Client: My target is a Pseudomonadota Xcc1710-like domain-containing protein: MKFTLDADQGVNLIRSYARGEVRIGERVVQSNCIVSADAVITDWSPLRPADLEIEHLEPIFRLEPQVVLLGTGATQLFPARHVRAAFIERGIGLEAMDLGAACRTFNILVQEGRRVAAALFLE

My starting nanobody is: QVQLQESGGGLVQPGGSLRLSCAASGDTPSLVGTGWYRQSPGKQRELVATINSRGRTRHVYSVKGRFTISRENAKNAWYLQMNSLKPEDTGVYYCHAYSIRIRESWGQGTQVTVSS

Where do they meet?

Consultant: Along the target's helical stretch from Ala101 to Glu112, and beside it at Leu13, Arg15 and Glu95. Both the nanobody's CDR loops and its framework take part, and numbering is sequential along each chain. All structures and binding outcomes here are computed predictions, not measurements.

Client: In the first trial, how do the nanobody mutations p.Val32Leu and p.Arg58Lys alter the interaction?

Consultant: It is predicted to weaken. Leu32 in CDR1 reaches target Glu112, which valine only grazed. In CDR2, Lys58 still lies against target Leu13 and Gln111 but lacks arginine's hydrogen bonds to the backbone of target Ala7 and Val11, a plausible cost.

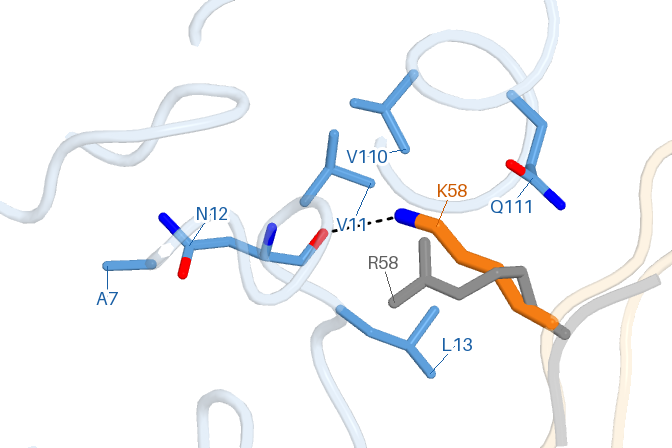
Mutation p.Arg58Lys near target Ala7, Val11, Leu13 and Gln111, with the old side chain gray, the new orange and target residues blue. Each close-up shows one of several predicted models, with close polar atoms joined by dashes; the text goes by what most predictions agree on, which may be fewer bonds.

Client: Which way does affinity move with p.Gly33Asn and p.Tyr98Ala?

Consultant: Sharply downward, in the prediction. Asn33 in CDR1 adds a hydrogen bond to target Gln111, but removing the ring at CDR3 position 98 forfeits contact with target Thr105. The nanobody shifts, and its Arg103 loses a salt bridge to target Glu95.

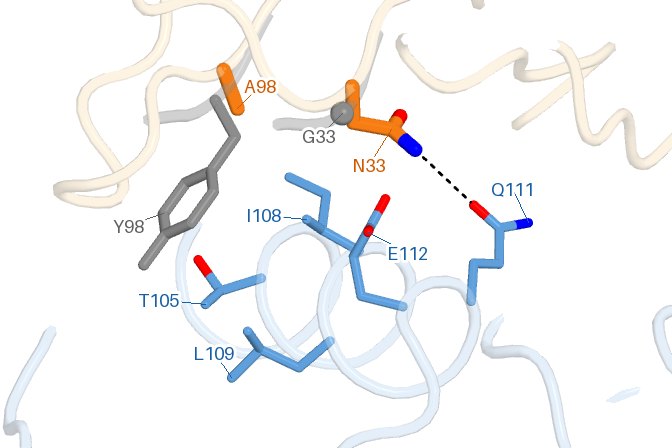
Mutations p.Tyr98Ala and p.Gly33Asn near target Thr105, Ile108 and Gln111.

Client: What is the outcome of p.Asn52Thr with p.Tyr98Phe?

Consultant: A large predicted reduction, with no reliable binding position. Asn52 in CDR2 had hydrogen-bonded to target Glu112, while Tyr98 covered target Thr105 and Ile108. Either the amide or the tyrosine hydroxyl could be missed.

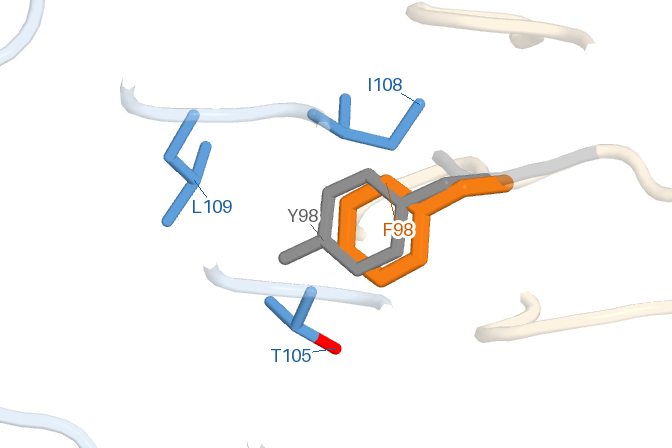
Mutation p.Tyr98Phe near target Thr105 and Ile108.

Client: True or false: with p.Gly33Trp and p.Arg103Tyr, the nanobody binds less well.

Consultant: True, far less well by prediction, and its placement is uncertain. Tryptophan may crowd target Ile108, which glycine only brushed, and neutral tyrosine cannot replace the CDR3 salt bridge to target Glu95.

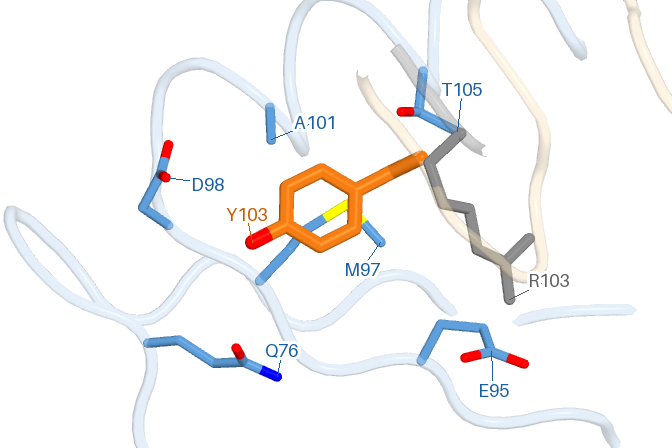
Mutation p.Arg103Tyr near target Glu95, Ala101 and Thr105.

Client: How do p.Thr50Ile and p.Arg58Leu affect the interaction?

Consultant: The modelled interaction is about the same, so the starting sequence remains the working design. Ile50 in CDR2 rests against target Asn107 and Gln111. Leu58 touches target Gln9, Leu13 and Gln111 but gives up arginine's hydrogen bonds. A gain and a loss may cancel.

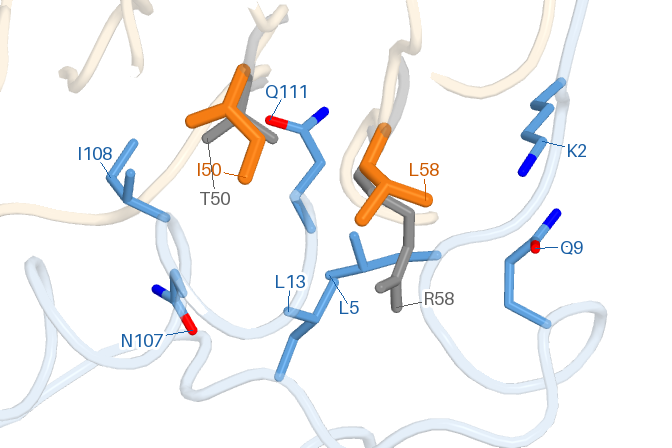
Mutations p.Arg58Leu and p.Thr50Ile near target Gln9, Leu13, Asn107 and Gln111.

Client: Where does affinity go with p.Thr50Ile and p.Arg54Lys?

Consultant: Upward, as computed, and both enter the working design. Ile50 trades threonine's hydrogen bond to target Gln111 for packing against Asn107 and Gln111. Position 54 in CDR2 goes from grazing target Glu112 to making no lasting contact. Isoleucine's larger nonpolar surface seems the likelier cause, though it is not tested alone.

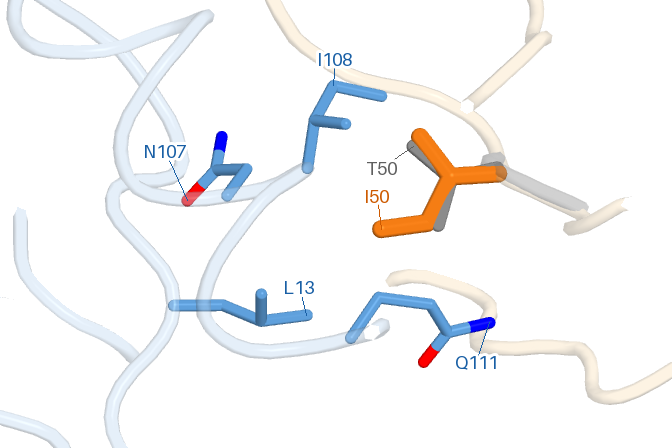
Mutation p.Thr50Ile near target Asn107, Ile108 and Gln111.

Client: What comes of p.Gly33Asp with p.Arg58Gln?

Consultant: A large predicted reduction, without a dependable complex. Aspartate puts a charge by nonpolar target Ile108. Glutamine is shorter than Arg58, which in the working design leans on target Leu13 and hydrogen-bonds to Gln111. Either could be responsible.

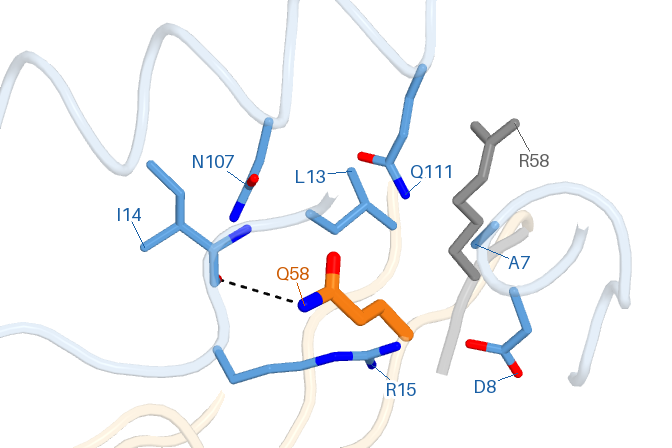
Mutation p.Arg58Gln near target Leu13 and Gln111.

Client: True or false: p.Arg103Phe with p.Glu104Asp falls short of the working design.

Consultant: True, far short in predicted binding, with no trustworthy placement. Both alter CDR3 salt bridges: phenylalanine has no charge for target Glu95, and aspartate may be too short to reach target Arg104 as the nanobody's Glu104 did.

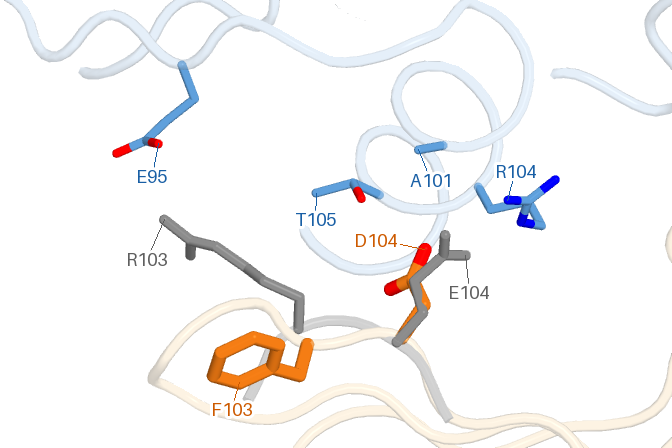
Mutations p.Glu104Asp and p.Arg103Phe, overlaid on the earlier pose, near target Glu95, Ala101 and Arg104.

Client: What do p.His96Lys and p.Arg103Tyr do to the interaction?

Consultant: They greatly diminish it in the model, leaving the binding position unresolved. His96 in CDR3 lay against target Arg104, which could repel lysine, and the charge facing target Glu95 is again removed.

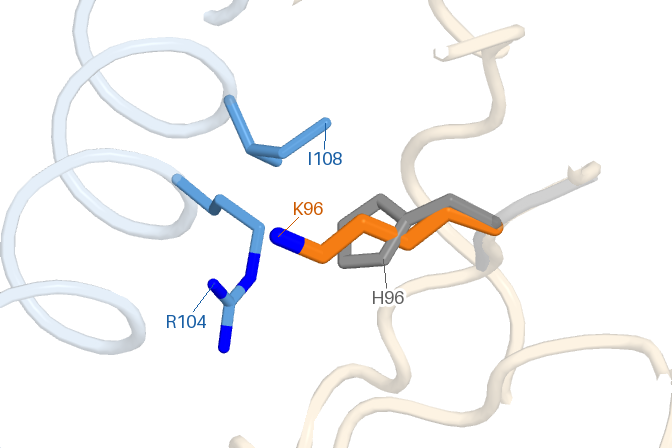
Mutation p.His96Lys, overlaid on the earlier pose, near target Arg104 and Ile108.

Client: Which direction does affinity take with p.Ile51Met and p.Arg56Tyr in CDR2?

Consultant: Downward, by prediction. Met51 loses isoleucine's faint contact with target Gln111. Tyr56 keeps the backbone hydrogen bond to that residue but not arginine's packing. Target Glu112 swaps hydrogen-bond partners, from nanobody Asn52 to Ser53, so the cause is unclear.

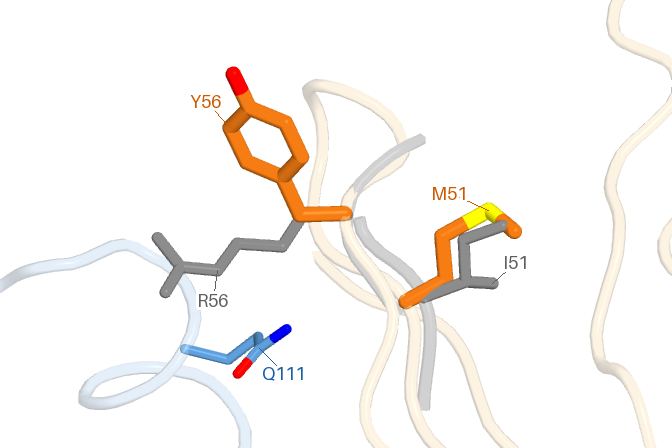
Mutations p.Arg56Tyr and p.Ile51Met near target Gln111.

Client: What is the result of p.Thr57Ile with p.Tyr98Arg?

Consultant: A large computed reduction. CDR2 position 57 only skims target Asp6 and Gln111, before and after. Arg98 keeps contact with target Thr105 and Ile108, even hydrogen-bonding to Thr105, but nanobody Arg103 loses its bridge to target Glu95. Tyrosine may help hold CDR3 in place.

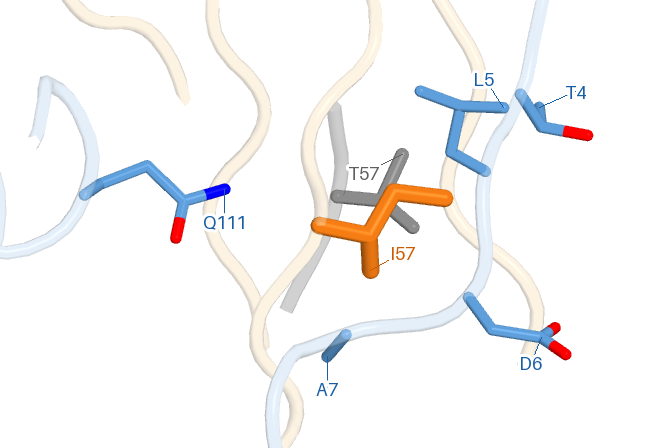
Mutation p.Thr57Ile near target Asp6 and Gln111.

Client: True or false: p.Arg58Thr with p.His96Trp weakens binding.

Consultant: True, the predicted loss is large. The nanobody slips: Thr58 meets target Phe3 and Leu5 instead of Leu13 and Gln111, and Trp96 meets target Ile108 instead of Arg104. Framework Leu47 also loses its backbone hydrogen bond to target Arg15, and the new contacts apparently do not compensate.

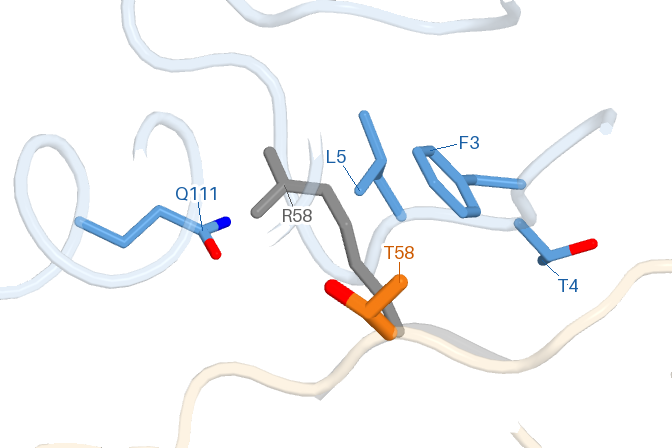
Mutation p.Arg58Thr near target Phe3, Leu5 and Gln111, with the old binder overlaid on the new pose.

Client: How does the interaction respond to p.Ile50Thr and p.Asn52Thr?

Consultant: It is predicted to be greatly diminished, and the nanobody shifts. Thr50 regains its hydrogen bond to target Gln111 but leaves Asn107. Thr52 still touches target Gln111 and Glu112, without asparagine's hydrogen bond to the latter. Its branched side chain may fit this loop poorly.

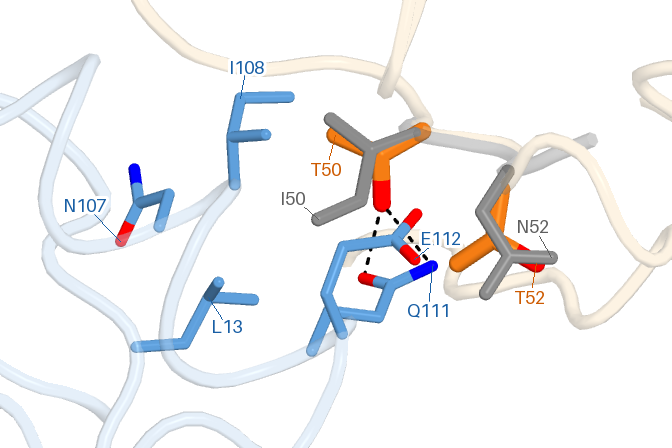
Mutations p.Asn52Thr and p.Ile50Thr near target Asn107, Gln111 and Glu112.

Client: Which way does affinity go with p.Val32Leu and p.Asn52Gly?

Consultant: Upward, in the prediction, and the working design takes both. Leu32 touches target Glu112, as valine did. Gly52 surrenders asparagine's hydrogen bond, but the backbones of nanobody Gly33 and Ser53 now bond to target Glu112, and Ile50 reaches target Ile108. Removing the side chain may let the loops settle closer.

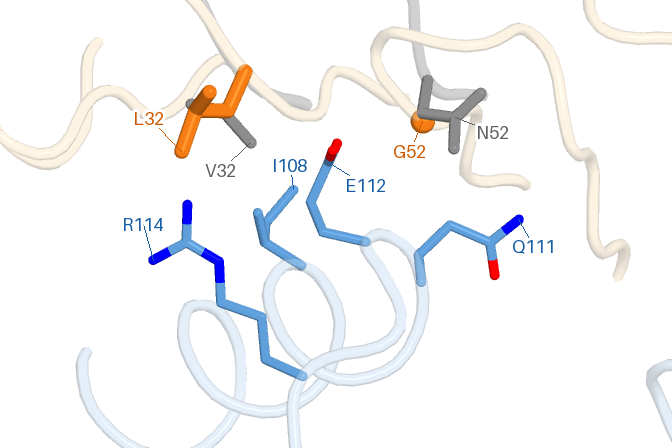
Mutations p.Asn52Gly and p.Val32Leu near target Ile108, Gln111 and Glu112.

Client: What is the outcome of p.Gly33Ala with p.Thr34Val?

Consultant: A predicted improvement, and both are kept. Ala33 retains the backbone hydrogen bond to target Glu112 and adds contact with Ile108 and Gln111, while Leu32 now reaches Ile108 too. Val34 loses threonine's marginal touch on target Ile108. Alanine's methyl plausibly fills a small gap, though valine could help indirectly.

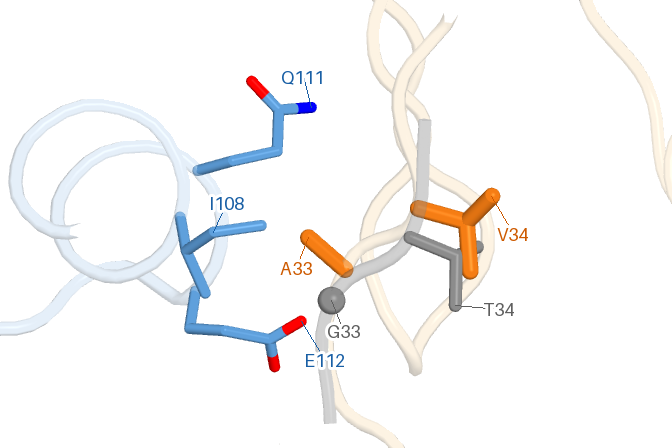
Mutations p.Gly33Ala and p.Thr34Val near target Ile108, Gln111 and Glu112.

Client: True or false: p.Ile50Phe with p.Arg56Gln binds less well than the working design.

Consultant: True, much less well as modelled. Gln56 exchanges a backbone hydrogen bond to target Gln111 for a hydrogen bond to Glu112. Phe50 loses target Ile108, Leu32 leaves target Ile108 and Glu112, and Ala33 leaves target Gln111. The ring may be prying CDR1 away.

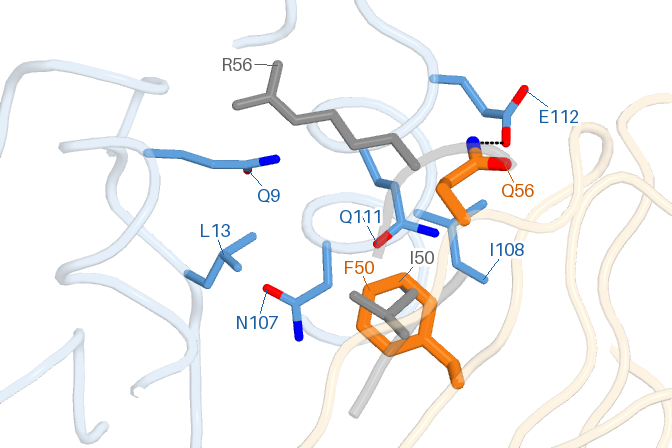
Mutations p.Ile50Phe and p.Arg56Gln near target Asn107, Ile108, Gln111 and Glu112.

Client: Which design is best overall?

Consultant: The one carrying p.Val32Leu, p.Gly33Ala, p.Thr34Val, p.Thr50Ile, p.Asn52Gly and p.Arg54Lys. It is predicted to bind far better than the start, with a confidently modelled interface: QVQLQESGGGLVQPGGSLRLSCAASGDTPSLLAVGWYRQSPGKQRELVAIIGSKGRTRHVYSVKGRFTISRENAKNAWYLQMNSLKPEDTGVYYCHAYSIRIRESWGQGTQVTVSS

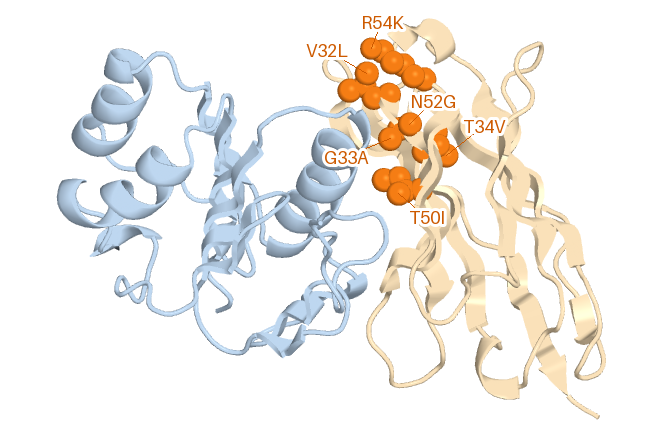
The final complex, with the target pale blue, the binder pale orange and changed side chains as orange spheres.

Client: So what does this target want from a binder?

Consultant: Mutations came in pairs, so individual preferences are inferences. The predictions favor compact nonpolar side chains, Leu32, Ala33 and Ile50, around target Ile108, and Gly52, which appears to leave room for backbone hydrogen bonds to target Glu112.

They also favor keeping Arg56 and Arg58 by target Gln111, Leu47 along target Leu13 and Arg15, and Tyr98 over target Thr105 and Ile108. Nanobody Arg103 supplies a positive charge for target Glu95, while His96, Glu104 and framework Tyr37 and Trp106 surround target Arg104.

Avoid anything larger than alanine at nanobody position 33, an aromatic ring at 50, threonine at 52, replacing His96 or Tyr98, and removing the charge at 103. Each appears only in designs predicted to bind far worse.